The starting design was a nanobody directed at a SpoIIAA-like protein from Thiomicrorhabdus.

Target sequence: MGFTLHRDDENNLLHAHYEKETSYQDRIDLLDQLIEVLKIQPMMNVLINVSEAESHMSDDEQLEYGKRLARHAHYFLRNKTAIVKKHHNPHPFILVSAYAEGLDSIVEFSKVTEALAWINGEIS

Starting nanobody: QVQLQESGGGLVQAGGSLRLSCAASGSDSIIEHMGWYRQAPGKQREFVAISIGGSTGYAGSVKGRFTISRDNAKNTVYLQMNSLEPEDTAVYYCNVRDRPRRYWGQGTQVTVSA

All structures and binding effects described here came from prediction, and none was measured. Numbering runs sequentially along each chain, without an antibody scheme.

The nanobody's framework F47 and CDR2 residues I50 and I52 lay against a hydrophobic helical patch formed by target L95, V96, Y99 and A100. Target D104, in a loop, engaged binder Y37, R97 and R102. In CDR3, R99 and P100 covered the target strand around F109, while E32 in CDR1 sat near the like-charged target E108.

## Variant 1: I52G

I52G, in CDR2, lowered predicted affinity. The isoleucine had rested on target L95 and V96, and the variant could not be placed reliably. Glycine probably left that greasy surface uncovered.

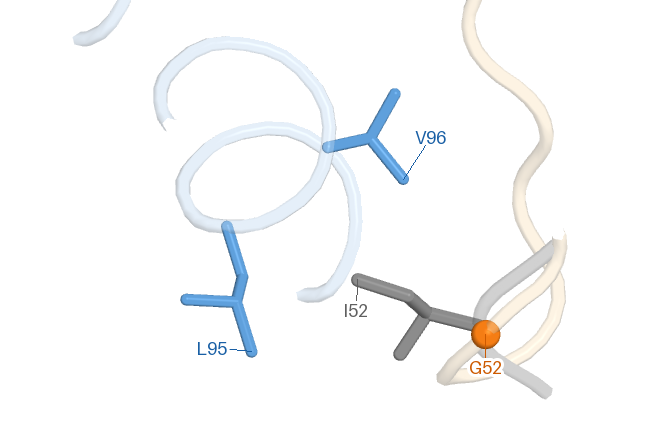
I52G laid onto the baseline pose near target L95 and V96, with the old side chain gray, the new residue orange and target residues blue. Here and below, any dashes link polar atoms that lie close in one sampled model; some don't hold up in repeat predictions, and the text doesn't count them.

## Variant 2: S55A

With S55A in CDR2, computed binding rose sharply. Serine had only grazed target P92, F93 and V96. Alanine settled against P92 and F93, and binder I50 gained contact with V96. A small side chain without a hydroxyl apparently suited this nonpolar spot. The variant became the baseline.

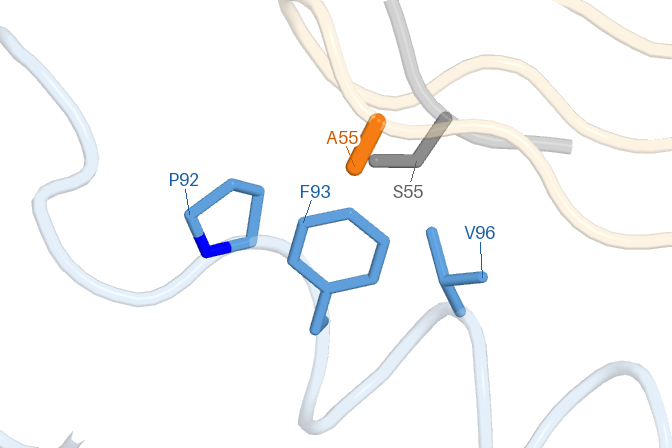
S55A with target P92, F93 and V96.

## Variant 3: I52F

I52F underperformed badly in silico. Isoleucine had fitted against target L95, V96 and Y99, whereas phenylalanine gave no dependable pose. The ring was hydrophobic too, but probably the wrong size or shape.

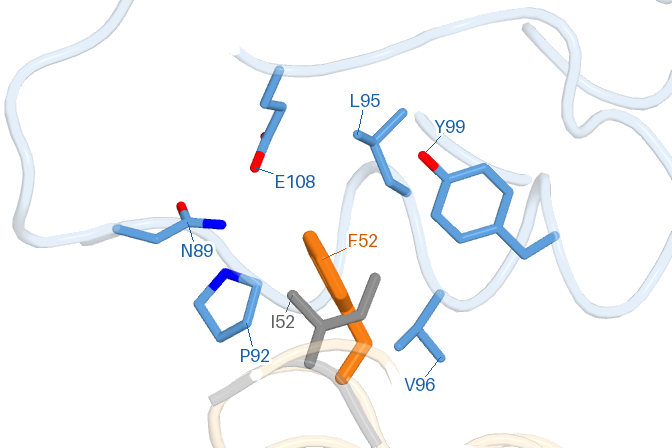
I52F among target P92, L95, V96 and Y99.

## Variant 4: G54R/R97K

Predicted affinity was higher with G54R/R97K. In CDR2, where glycine had made no lasting contact, R54 formed a salt bridge with target D59 and lay along P92 and F93. In CDR3, K97 gave up arginine's contact with target V107, kept the hydrogen bond to the D104 backbone, and added others to Y99 and the I106 backbone. Binder E32 also gained a hydrogen bond to target N89, and binder R99 one to the F109 backbone. Either edit could have driven the gain, and both entered the baseline.

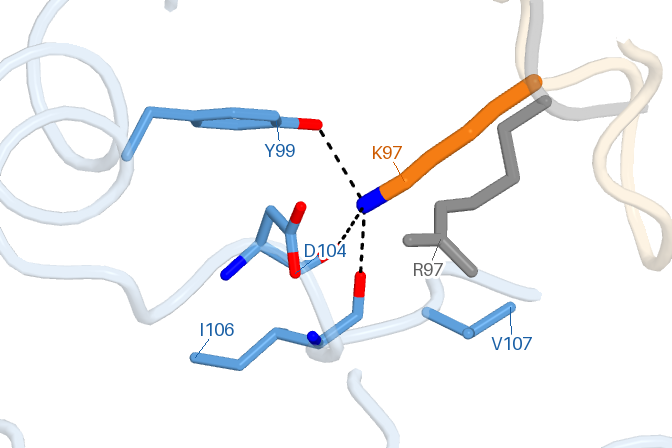
R97K with target Y99, D104, I106 and V107.

## Variant 5: S29Y/R99L

Computed binding went down with S29Y/R99L. The new CDR1 tyrosine reached target H87 and hydrogen-bonded to it. L99 stayed against target E108 and F109 and removed a like-charge pairing with K85, but lacked arginine's bond to the F109 backbone. Binder E32 also lost its salt bridge with target K85. These losses may have outweighed the gains, though neither edit was isolated.

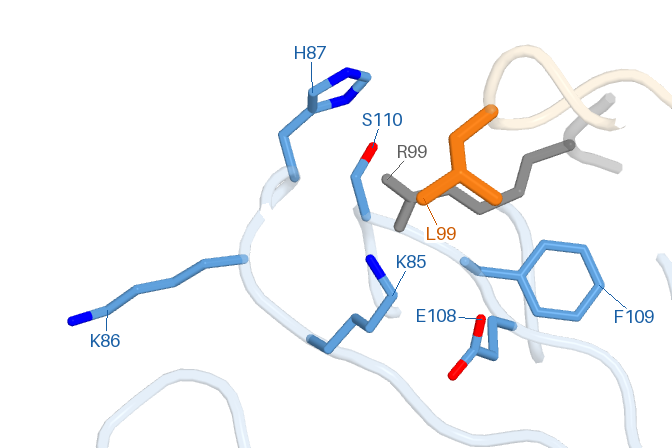
R99L near target K85, E108, F109 and S110.

## Variant 6: G57L/P100Y

G57L/P100Y brought a steep fall in predicted affinity. G57 in CDR2 had just brushed target V96, and P100 had leaned on target F109 and I123. With no credible pose for the variant, the cost could not be assigned to either larger side chain.

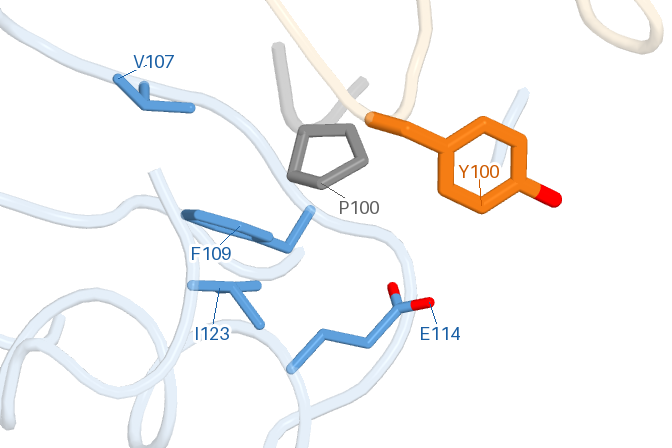
P100Y laid onto the baseline pose near target F109, E114 and I123.

## Variant 7: R99G/P100D

The CDR3 pair R99G/P100D underperformed the baseline in silico. Glycine gave up arginine's hold on target E108 and F109. D100 hydrogen-bonded to target S110, and binder R101 found a salt bridge with E114. However, the pose shifted, and hydrogen bonds from binder E32 to target N89 and binder H33 to target Y99 disappeared. The new polar contacts seemingly did not compensate.

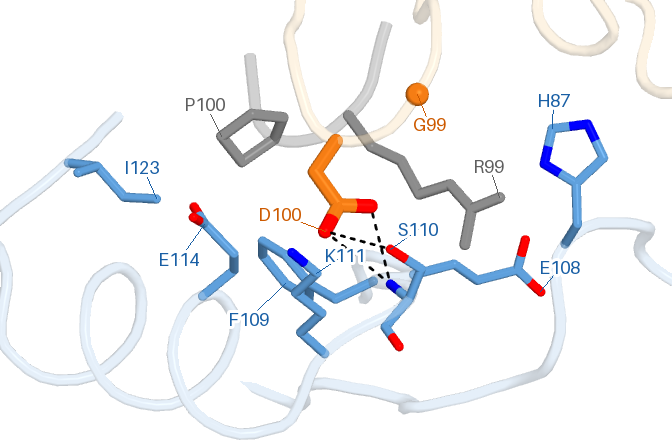
R99G/P100D with target E108, F109, S110 and E114.

## Variant 8: I50H

Predicted affinity was much lower with I50H. Isoleucine had touched both target V96 and Y99, but histidine kept only Y99, and binder E32 lost its links to target K85 and N89. A polar ring was probably a poor match for this hydrophobic patch.

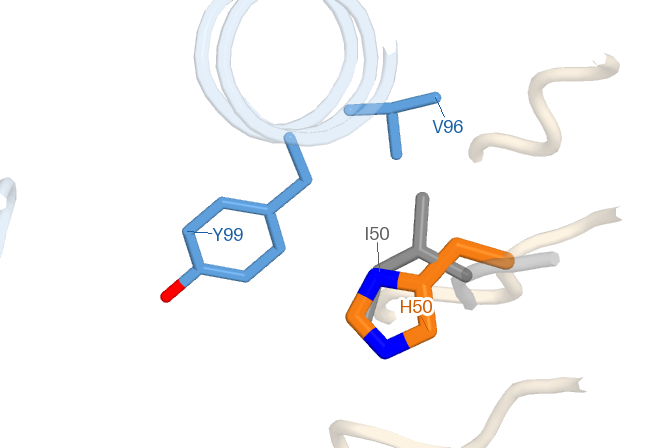
I50H beside target V96 and Y99.

## Variant 9: G57I

G57I alone sent computed binding far down. Glycine had sat at the edge of target V96, and isoleucine yielded no trustworthy pose. The position may lack room for a side chain or need glycine's backbone flexibility, which would also fit G57L/P100Y.

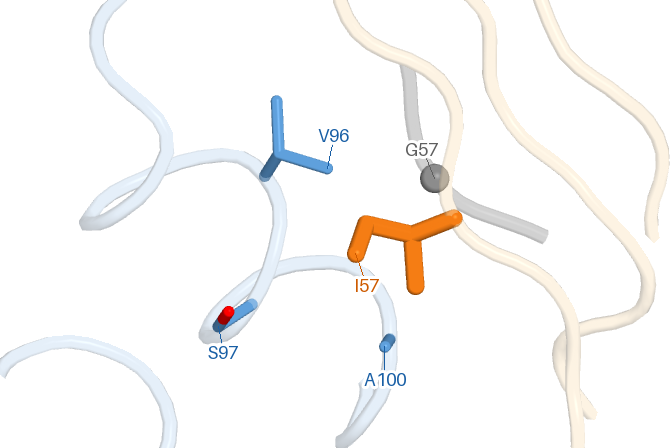
G57I near target V96, S97 and A100.

## Variant 10: A55Y/K97Y

A55Y/K97Y underperformed by a wide margin in silico, and its placement was uncertain. One tyrosine replaced the small alanine against target P92 and F93. The other replaced the lysine that bonded to target Y99 and the D104 and I106 backbone. Crowding at either site was plausible.

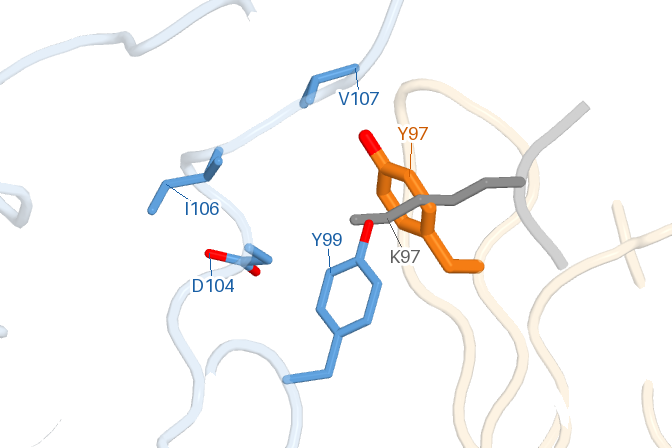
K97Y with target Y99, D104, I106 and V107.

## Variant 11: A55L

For A55L, predicted affinity dropped steeply, and no reliable pose emerged. Leucine is nonpolar like alanine, so the likely problem was too much bulk against target P92 and F93.

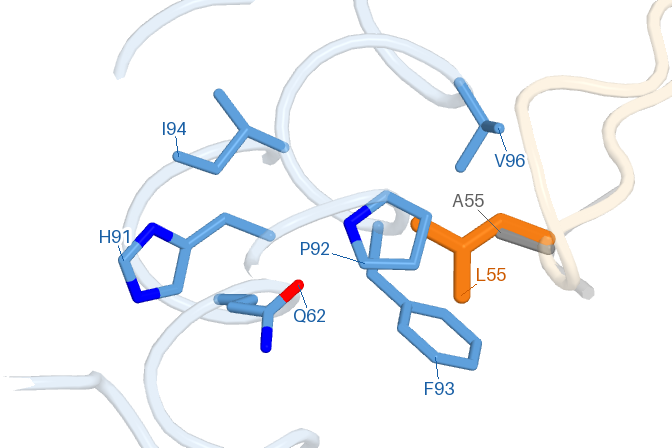
A55L laid onto the baseline pose near target P92, F93 and V96.

## Variant 12: I52T

Computed binding fell a long way with I52T. Of isoleucine's contacts with target P92, L95, V96 and Y99, threonine retained only L95, and binder E32 let go of target N89. Threonine branches at the same carbon as isoleucine, but its hydroxyl probably fitted poorly in these nonpolar surroundings.

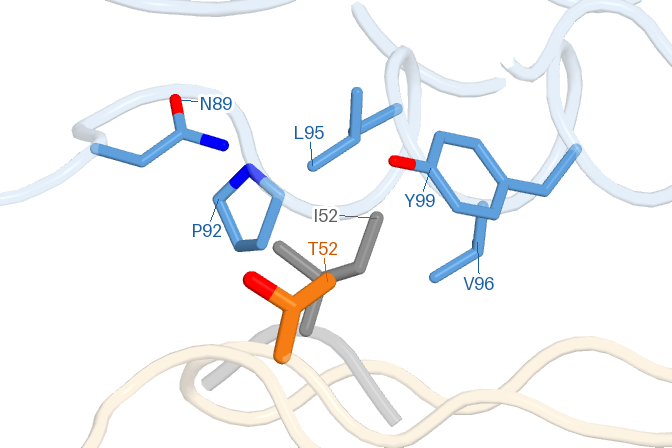
I52T among target P92, L95, V96 and Y99.

## Variant 13: I31D

I31D, in CDR1, left predicted affinity about level. Isoleucine had no stable partner, while aspartate hydrogen-bonded to the target N89 backbone, and binder H33 gained contact with target Y99. Neighboring E32 lost its links to target K85 and N89, so the changes may have cancelled. The edit was not kept.

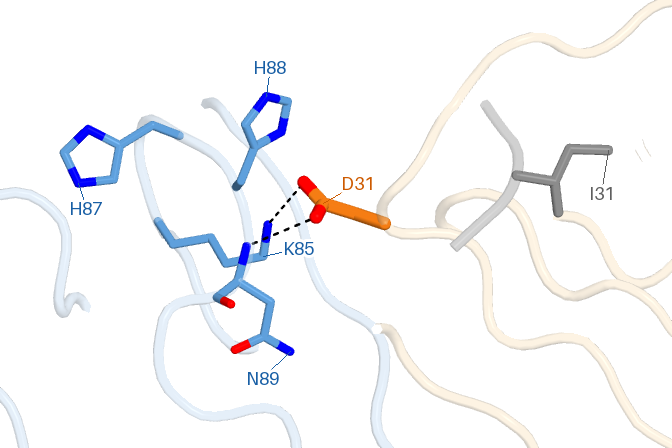
I31D near target K85, H87 and N89, with the old binder laid onto the new pose.

## Variant 14: G57D/R102Y

In silico, G57D/R102Y underperformed heavily and could not be positioned with confidence. It replaced the glycine beside target V96 and removed the CDR3 arginine that had formed a salt bridge with target D104. Either change could have been responsible.

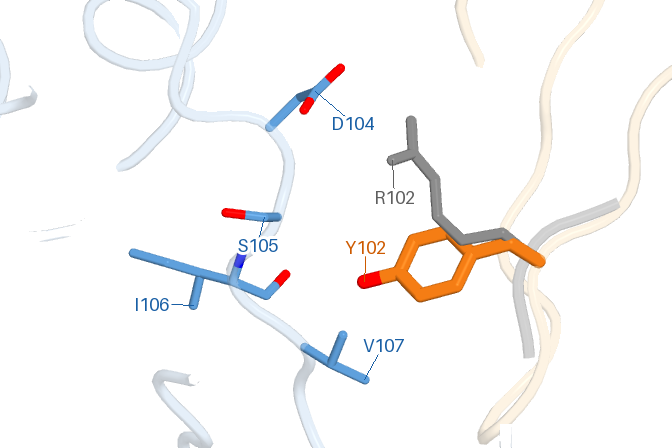
R102Y laid onto the baseline pose near target D104, S105 and V107.

## Variant 15: H33W/R54L

H33W/R54L cut computed binding severely, leaving no convincing pose. H33 in CDR1 had hydrogen-bonded to target Y99 and E108, and R54 had paired with target D59. Tryptophan may have been too large and leucine could not form the salt bridge, but their effects were not separated.

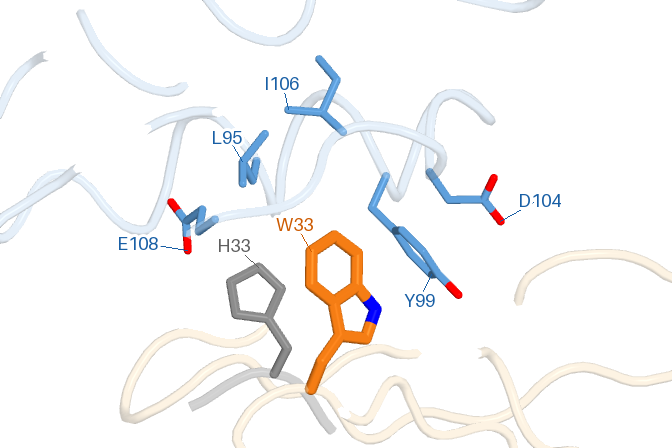
H33W with target L95, Y99 and E108.

## Variant 16: G53L

G53L, in CDR2, outperformed the baseline in silico. Glycine had made no consistent contact, whereas leucine rested on target P92. The added hydrophobic cover apparently outweighed the loss of binder E32's packing against target N89 and binder R99's bond to the F109 backbone. The edit was carried forward.

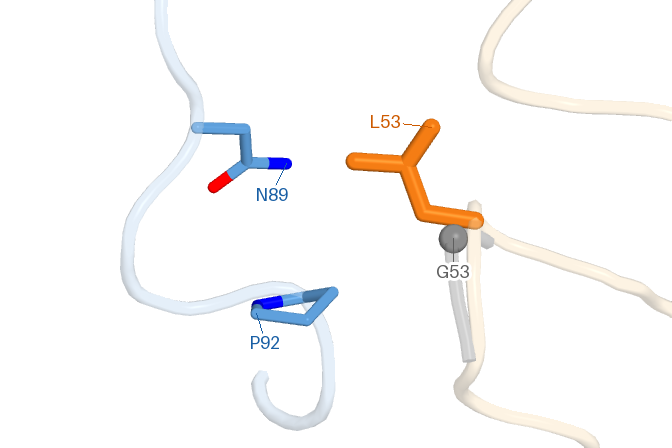
G53L beside target N89 and P92.

## Variant 17: I52V

Predicted affinity was essentially unchanged by I52V. Valine kept contact with target P92 and V96, though not with L95 or Y99. Its isoleucine-like branching and nonpolar character seemed sufficient. The baseline retained I52.

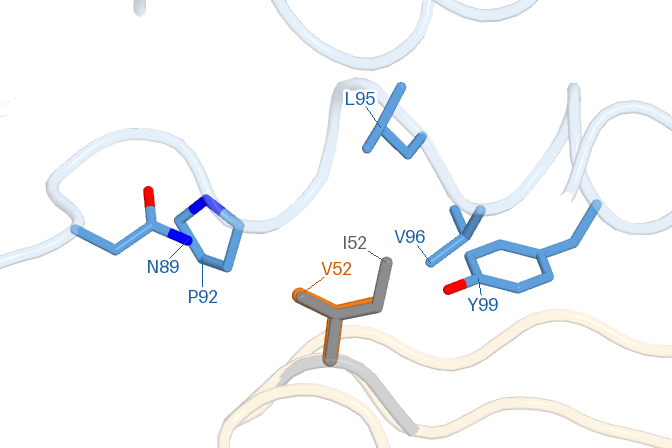
I52V among target P92, L95, V96 and Y99.

## Variant 18: I52L

With I52L, computed binding went down sharply. Leucine touched target L95 and V96 but lost P92 and Y99. Binder L53 also came off target P92, R54 off F93, and E32 lost its salt bridge with K85. Leucine matches isoleucine in size but branches one carbon farther out, so shape probably mattered.

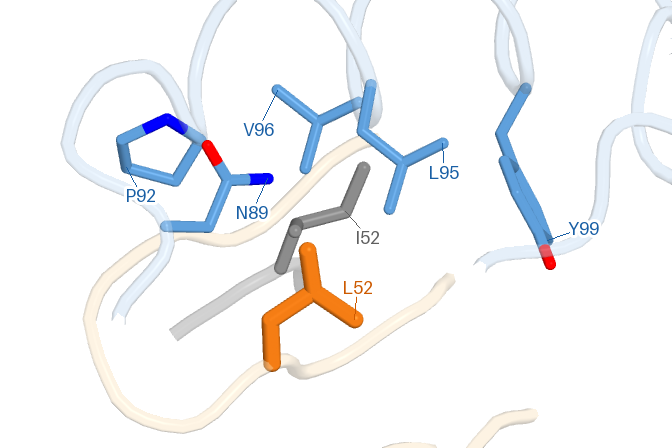
I52L among target P92, L95, V96 and Y99.

## The resulting design

The best design overall carried G53L/G54R/S55A/R97K. Its predicted affinity was far higher than that of the start, and its interface was modelled with confidence.

Final nanobody: QVQLQESGGGLVQAGGSLRLSCAASGSDSIIEHMGWYRQAPGKQREFVAISILRATGYAGSVKGRFTISRDNAKNTVYLQMNSLEPEDTAVYYCNVKDRPRRYWGQGTQVTVSA

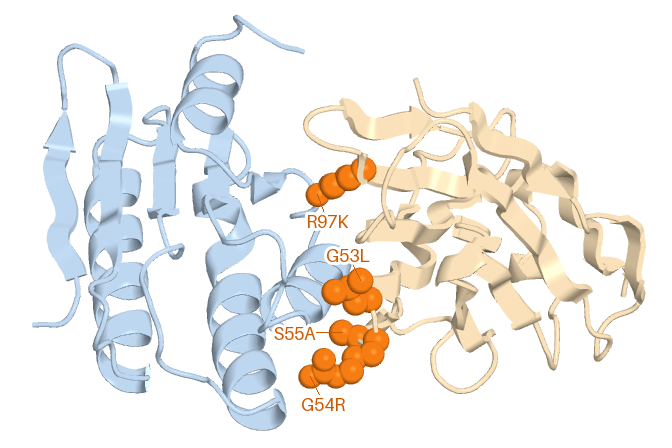
The final complex, with the target pale blue, the binder pale orange and side chains that differ from the start as orange spheres.

## What this target wants

The predictions favored close-fitting hydrophobic cover of target P92, F93, L95, V96, Y99 and A100, supplied by binder F47 and CDR2. They preferred isoleucine over histidine at binder position 50, a nonpolar β-branched residue (isoleucine or valine) at 52, leucine over glycine at 53, alanine at 55 and glycine at 57.

Around that patch, the favored design placed binder R54 at target D59, Y37 and R102 at D104, K97 at Y99 and the D104 and I106 backbone, H33 at Y99 and E108, and E32 at K85 and N89. Binder R99 and P100 covered target F109. Support for these residues was less direct, coming from paired edits or modelled contacts.

The predictions argued against bulk at binder positions 55 and 57, a polar ring at 50, and glycine, threonine, leucine or phenylalanine at 52. New hydrogen bonds brought no computed gain when established contacts were lost in exchange.